# Mutating a minibinder against a bacterial RNA 2',3'-cyclic phosphodiesterase

A phenylalanine side chain, projecting from a strand on a face rich in arginines, marked the site studied here. The target was a bacterial RNA 2',3'-cyclic phosphodiesterase, and the binder was a helical protein of 84 residues. Every structure and outcome below was computed, and none was measured at the bench.

Target sequence: MRLFVAVCLPAEIRERLASVQDRLRRARADVSWVKPANLHVTVKFLGETEPKLLPRIRPVLADAARKATAFAVTLAGVGTFGGRIPRVVWVGIREGAERLAPLAVAVEEGLAGVGFPKEKRGFAGHFTLGRVRSPNNVEALLAALRDEPTAPLGTVPVDRFILMQSELHPSGSVYSEIEAYPLGEPEREERGKETRCESPS

Starting binder: GLREAAEKILDEESEQPMDVAFAETTDSLSKEERQELLVELSRGAKGDPFEQEIVHEMGRDLADIGAFDSKEEAFNVFMSVLNE

Predicted structure:
Amino acid sequence: MRLFVAVCLPAEIRERLASVQDRLRRARADVSWVKPANLHVTVKFLGETEPKLLPRIRPVLADAARKATAFAVTLAGVGTFGGRIPRVVWVGIREGAERLAPLAVAVEEGLAGVGFPKEKRGFAGHFTLGRVRSPNNVEALLAALRDEPTAPLGTVPVDRFILMQSELHPSGSVYSEIEAYPLGEPEREERGKETRCESPS
Amino acid sequence: GLREAAEKILDEESEQPMDVAFAETTDSLSKEERQELLVELSRGAKGDPFEQEIVHEMGRDLADIGAFDSKEEAFNVFMSVLNE
């Protein structure tokens, strides 16, 4: 079975990203748009894995999750990559993104103990919304990108990661959840922030 | 050659995203060269499950631009090389 570890996007965030894609579709450029249900933040690819390893994988992931503290990332900015012709339309991972790399390292170190090699690539500060397949209507696409709001699209809570299965098919990958692993809750300074009543003046 | 082009696309030291390098390379290739590029990308990705997921998508994109008669044909090429 092919396995990976990911952070899933909340439904509200997926809907906002779908709305961005819908607005950009109006340019009628030749773009393969990522299905909103397939939008996720990949933490670690395990690859083809013998199912008999699952009993060894699960406690490692649980331990990595328990030792991490939940956080959030802000999605903001829509842009493109490419030389003379844009080829990828992306959304930015901004505030909080610096905490994804340590989470990936913790998962990777735990899985190395099971025998999964370390990945060579770090986290990117963005992920793909679509891939441009031809130059058709690219100028209209670029104009639509410039017109996208610059305000944050939303905040993604990173309060768990999911062990996922990927099945390779001619029509695309099919993902299924195997198990969710909650992160540790952030500590709260109870007396200083929540219990103080403001005095009327 | 196309092996060298595939190695450049998969180069983890590259500042250019793999999707961008792939698209720019394929712009200048014939149908037959695009098919051979998929073979070389698939061969290069055999040891890296992240690259395998990306090359799987690249094969589907190549089919969409007519390098293969169907997504099934591109998929069969990718899987055949991956399982060598």

Each variant was built on, and compared with, the best design so far, called the template.

## 1. Pro17→Ile/Ile65→Glu

The binder's Pro17, in helix 2, lay against target Phe81, while Ile65, in helix 4, only grazed target Arg133. Mutating both was predicted to impair binding severely, and no reliable complex emerged. Losing proline's rigid ring or replacing a hydrophobic residue with a charge could each have been responsible.

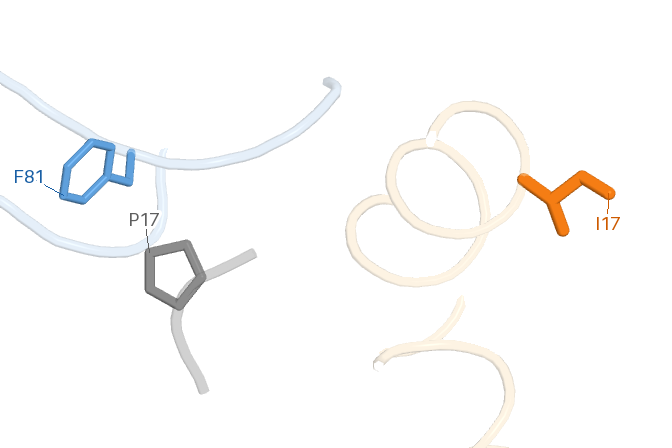
Pro17→Ile beside target Phe81, overlaid on the earlier pose, with the old side chain gray, the new one orange and target residues blue. The close-ups each come from a single predicted structure, whose polar contacts are dashed; the text follows the consensus of the predictions, so the two can differ.

## 2. Gln52→Arg

Gln52, in the binder's helix 4, hydrogen-bonded to target Arg2. With arginine there, predicted affinity was far lower. The binder's placement became uncertain, plausibly because a neutral hydrogen-bond partner had given way to a positive charge facing another.

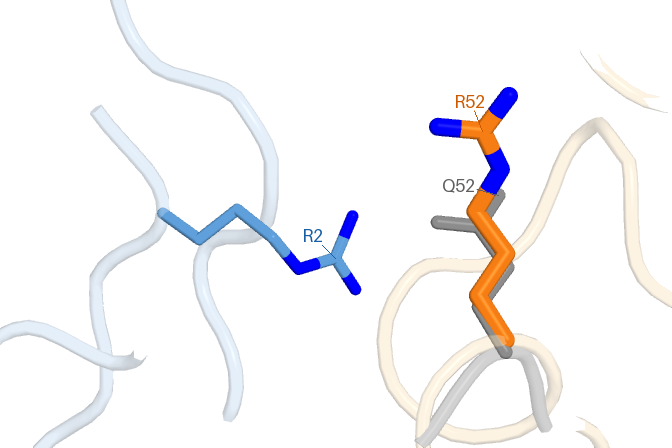
Gln52→Arg near target Arg2, overlaid on the earlier pose.

## 3. Glu53→Leu

The binder's Glu53 formed a salt bridge with target Arg2, rested on Phe45 and hydrogen-bonded to Ser166 and Ser173. The leucine variant was predicted to bind much more weakly and had no dependable docking geometry. Leucine might have suited the aromatic ring, but it offered nothing to the arginine or the hydroxyls.

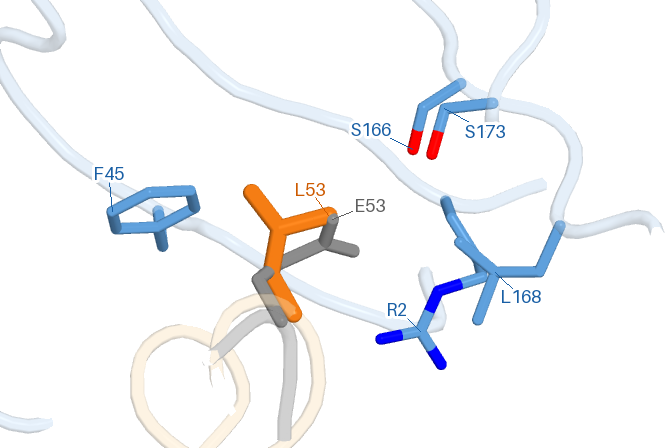
Glu53→Leu among target Arg2, Phe45, Ser166, Leu168 and Ser173.

## 4. His56→Phe

His56 in the binder's helix 4 sat against target Leu168, Gly172 and Ser173, hydrogen-bonding to Ser173 and the His169 backbone. Phenylalanine was predicted to improve binding, and this variant became the template.

The new ring contacted target Leu168, His169 and Gly172, and binder Lys71 reached target Pro170. The histidine's hydrogen bonds were gone, as were those from binder Glu53 to the target serines. Covering the surface around Leu168 with a nonpolar ring was apparently worth more.

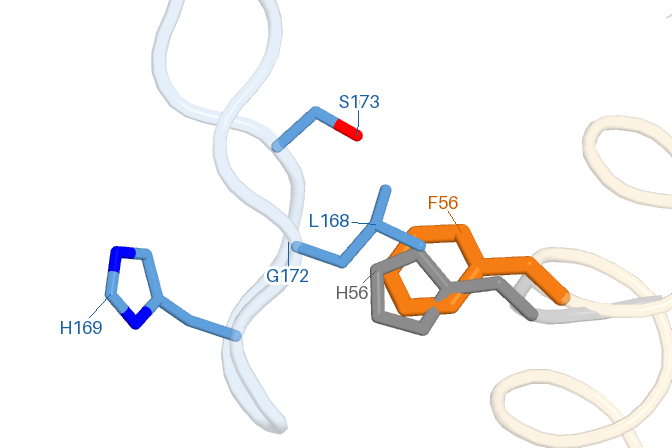
His56→Phe with target Leu168, His169, Gly172 and Ser173.

## 5. Gln52→Ile

Binder Gln52, still hydrogen-bonded to target Arg2, was changed to isoleucine. Predicted binding was reduced. The branched hydrocarbon hardly reached Arg2 and could not accept a hydrogen bond. Together with variant 2, this suggested that the position needed a polar group compatible with arginine.

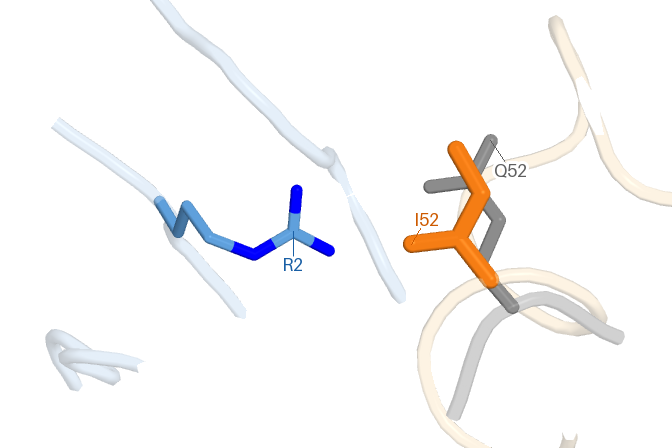
Gln52→Ile beside target Arg2.

## 6. Ala23→Asp/Phe75→Ile

Binder Ala23 touched target Arg87, and Phe75, in helix 5, covered target Leu168, His169 and Pro170. Predicted affinity was much lower for the double mutation, and the complex could not be modelled with confidence. Isoleucine may have covered that surface poorly, although the aspartate could also have contributed.

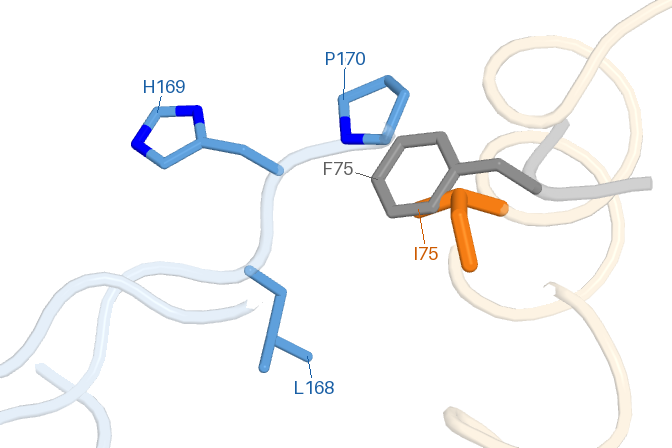
Phe75→Ile with target Leu168, His169 and Pro170.

## 7. Asp61→Gly

In the template, the binder's Asp61 made only marginal contact with target Arg131 and Arg133. Glycine was predicted to impair binding greatly. The binder adopted a different pose, with Gly61 holding no consistent contact. Such light contacts hardly explained the size of the loss; glycine may have loosened helix 4 while removing a negative charge near the arginines.

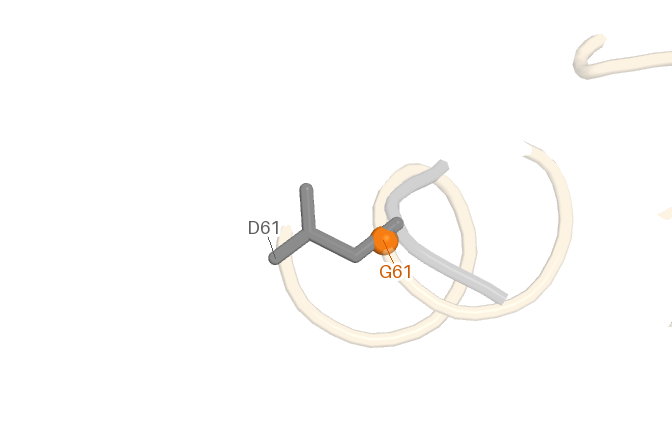
Asp61→Gly, with the old binder overlaid on the new pose and no target residue near enough to draw.

## 8. Phe50→Gln

Phe50, early in the binder's helix 4, leaned on target Phe45, Glu119 and Arg121. The glutamine variant was predicted to bind more tightly and was carried forward.

Gln50 kept only the Phe45 contact. Binder Glu51 gained a salt bridge to target Lys120, while binder Asp48 traded its salt bridge with Arg121 for packing against Lys120. A flexible, polar side chain may have let these charged neighbours settle more favorably.

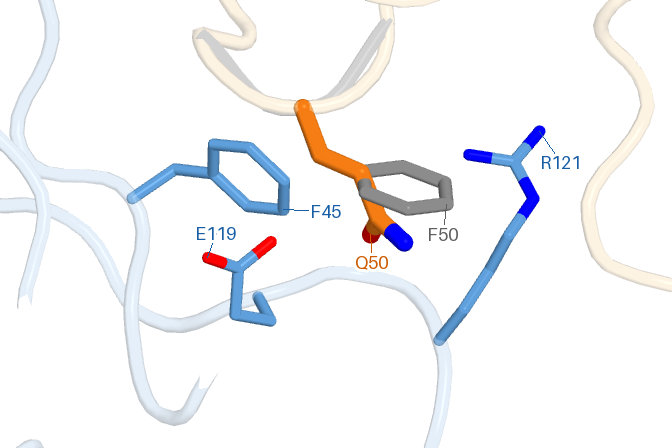
Phe50→Gln with target Phe45, Glu119 and Arg121.

## 9. Ala23→Asp

Binder Ala23, resting on target Arg87, was this time mutated alone. Predicted affinity was lower. Asp23 only brushed Arg87 and formed no salt bridge, and binder Glu57 lost its salt bridge to target Arg131. The position probably suited a small packing group better than a charge. The milder loss than in variant 6 hinted that Phe75→Ile had added harm there, though the templates differed.

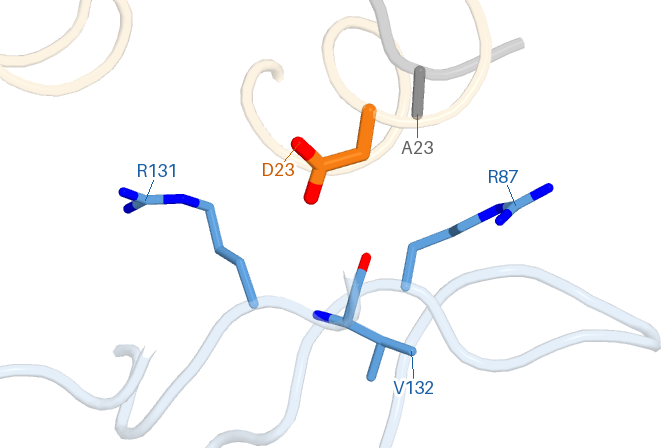
Ala23→Asp with target Arg87, Arg131 and Val132.

## 10. Gln16→Ala/Pro49→Ala

The binder's Gln16 had no lasting contact with the target, whereas Pro49 lay across target Phe45, Leu46 and Gly47. With alanine at both positions, predicted binding was improved, making this the new template.

Ala16 nestled against target Phe81 and Val88, and Ala49 retained only Phe45. Binder Glu12 exchanged its packing on target Lys120 and Arg121 for a backbone hydrogen bond to Arg121. The added hydrophobic contact was a plausible benefit, but neither mutation was tried alone.

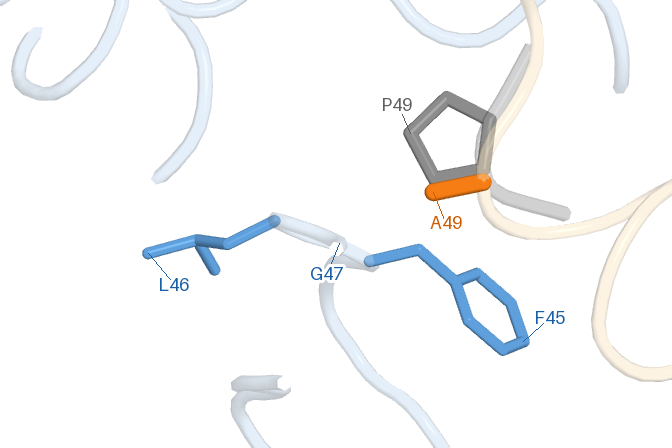
Pro49→Ala with target Phe45, Leu46 and Gly47.

## 11. Leu10→Asn/Ala49→Asp

Binder Leu10, in helix 1, made a backbone hydrogen bond to target Arg121, and Ala49 touched target Phe45. This pair of mutations was predicted to bind far more weakly, leaving no trustworthy pose. Aspartate beside an aromatic ring may have been costly to desolvate, or losing leucine may have unsettled the binder's fold.

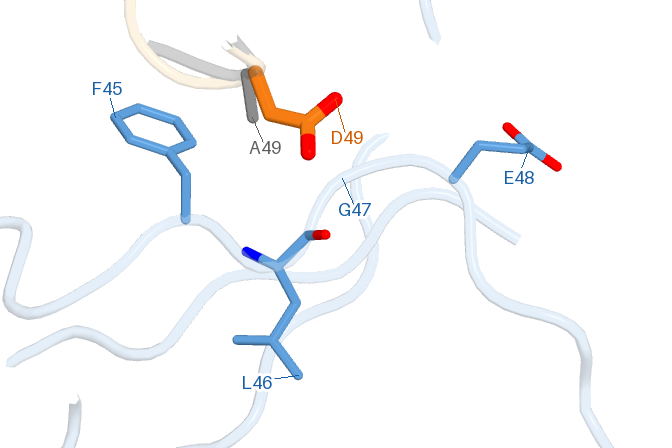
Ala49→Asp with target Phe45, Leu46, Gly47 and Glu48.

## 12. Val20→Leu/Gln50→Phe

The binder's Val20 fitted against target Phe81, Gly82 and Arg87, while Gln50 contacted target Phe45. Enlarging both was predicted to impair binding.

Leu20 no longer touched Phe81, and binder Ala16 lost target Val88. Phe50 contacted target Phe45 and Arg121. Its return reversed the favorable mutation of variant 8, so the loss could not be pinned on leucine, although the packing of helix 2 looked poorer.

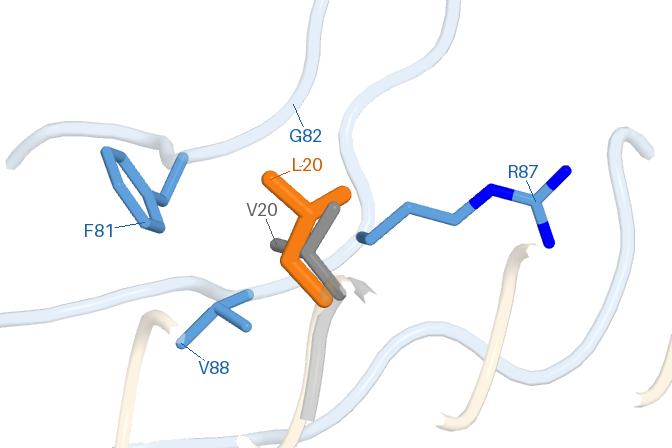
Val20→Leu with target Phe81, Gly82, Arg87 and Val88.

## 13. Arg60→Tyr

Binder Arg60 hydrogen-bonded to the backbone of target Pro170 and Ser171 and touched Gly172, despite lying near the like-charged Arg131. Tyrosine gave a much lower predicted affinity.

Tyr60 packed along the same stretch and hydrogen-bonded to the backbone of target His169, Pro170 and Gly172, so local contacts did not explain the drop. Farther away, binder Ala16 lost target Phe81 and Val88, and binder Glu12 lost its backbone bond to Arg121. The ring may have shifted the whole binder.

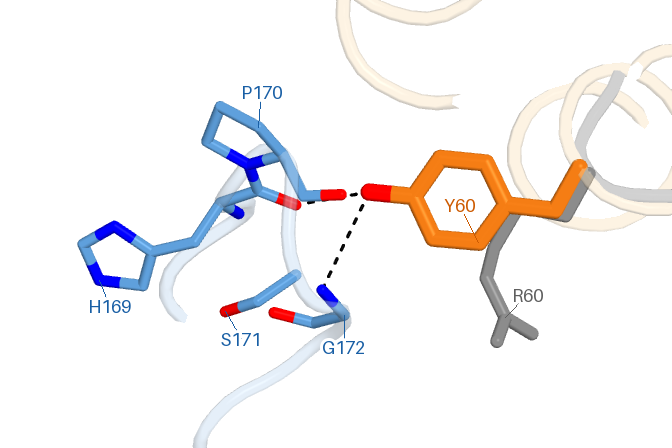
Arg60→Tyr with target His169, Pro170, Ser171 and Gly172.

## 14. Glu51→Gln

The binder's Glu51 formed salt bridges with target Lys120 and Arg121. Its neutral counterpart was predicted to bind more weakly. Gln51 kept no stable contact with the target, and since the two side chains are so similar in shape, the missing charge was the likely cause.

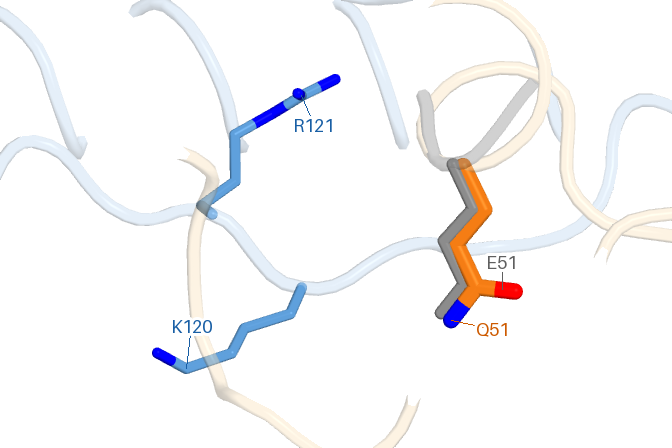
Glu51→Gln near target Lys120 and Arg121.

## 15. Asp64→Trp/Phe75→Thr

Binder Asp64 made a salt bridge with target Arg133, and Phe75 spanned target Leu168, His169 and Pro170. Predicted binding was reduced when both were replaced.

Trp64 lay against target Asp30 and Arg133, and binder Asp61 took up a salt bridge to Arg133. Thr75 reached only Pro170, while binder Phe56 lost target Gly172. Thinner coverage around Leu168 could have accounted for the result, but the tryptophan's effect was not isolated.

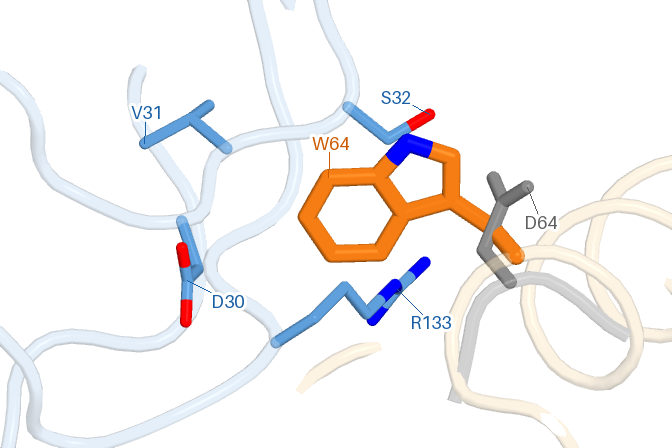
Asp64→Trp with target Asp30, Val31, Ser32 and Arg133.

## 16. Asp48→Gly/Phe56→Lys

Asp48, in a binder loop, touched target Lys120 and sat near the like-charged Glu119. Binder Phe56 covered target Leu168, His169 and Gly172. The variant was predicted to bind much more weakly, and its position on the target was unresolved. Lysine probably suited the Leu168 surface poorly, consistent with variant 4, though a more flexible loop may have shared the blame.

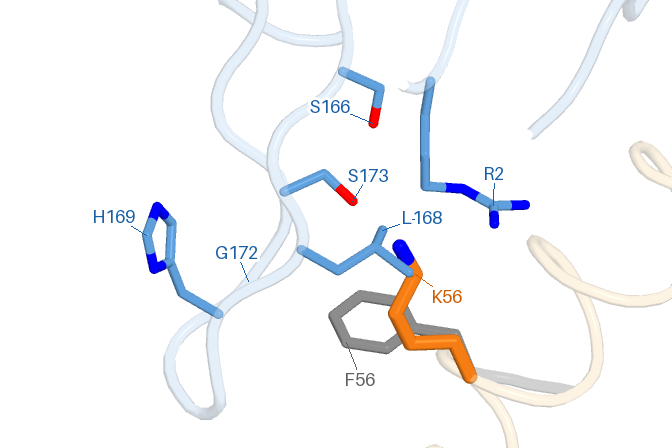
Phe56→Lys overlaid on the earlier pose, with target Arg2, Ser166, Leu168, His169, Gly172 and Ser173.

## The best design and what the target wants

Variant 10 was the best overall, carrying Gln16→Ala/Pro49→Ala/Phe50→Gln/His56→Phe. Its interface was modelled with confidence, and it was predicted to bind much more tightly than the starting binder.

Final binder: GLREAAEKILDEESEAPMDVAFAETTDSLSKEERQELLVELSRGAKGDAQEQEIVFEMGRDLADIGAFDSKEEAFNVFMSVLNE

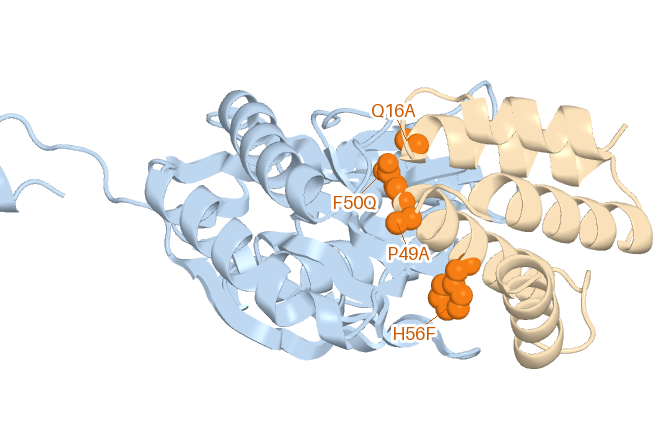
The final complex, with the target pale blue, the binder pale orange and side chains that differ from the start shown as orange spheres.

The predictions favored nonpolar contacts sized to each patch. Around target Leu168, His169 and Pro170, that meant phenylalanine at binder position 56 and probably at 75. Against target Phe81, Arg87 and Val88, the best design used the compact Ala16, Pro17, Val20 and Ala23, with only Ala23 tested alone. Beside target Phe45, it used Ala49 and Gln50, the latter preferred over phenylalanine.

The target's basic residues called for acidic or polar partners on helix 4: Glu51 for Lys120 and Arg121, Gln52 and Glu53 for Arg2, and Glu57, Asp61 and Asp64 toward Arg131 and Arg133. Binder Arg60, bonded to the backbone of the Pro170 loop, was worth keeping despite its charge.

The predictions argued against positive or purely hydrocarbon side chains facing target Arg2, neutralizing binder Glu51, glycine at binder position 61 and tyrosine at 60. They also disfavored aspartate at position 23, where simply having an arginine nearby did not produce a salt bridge.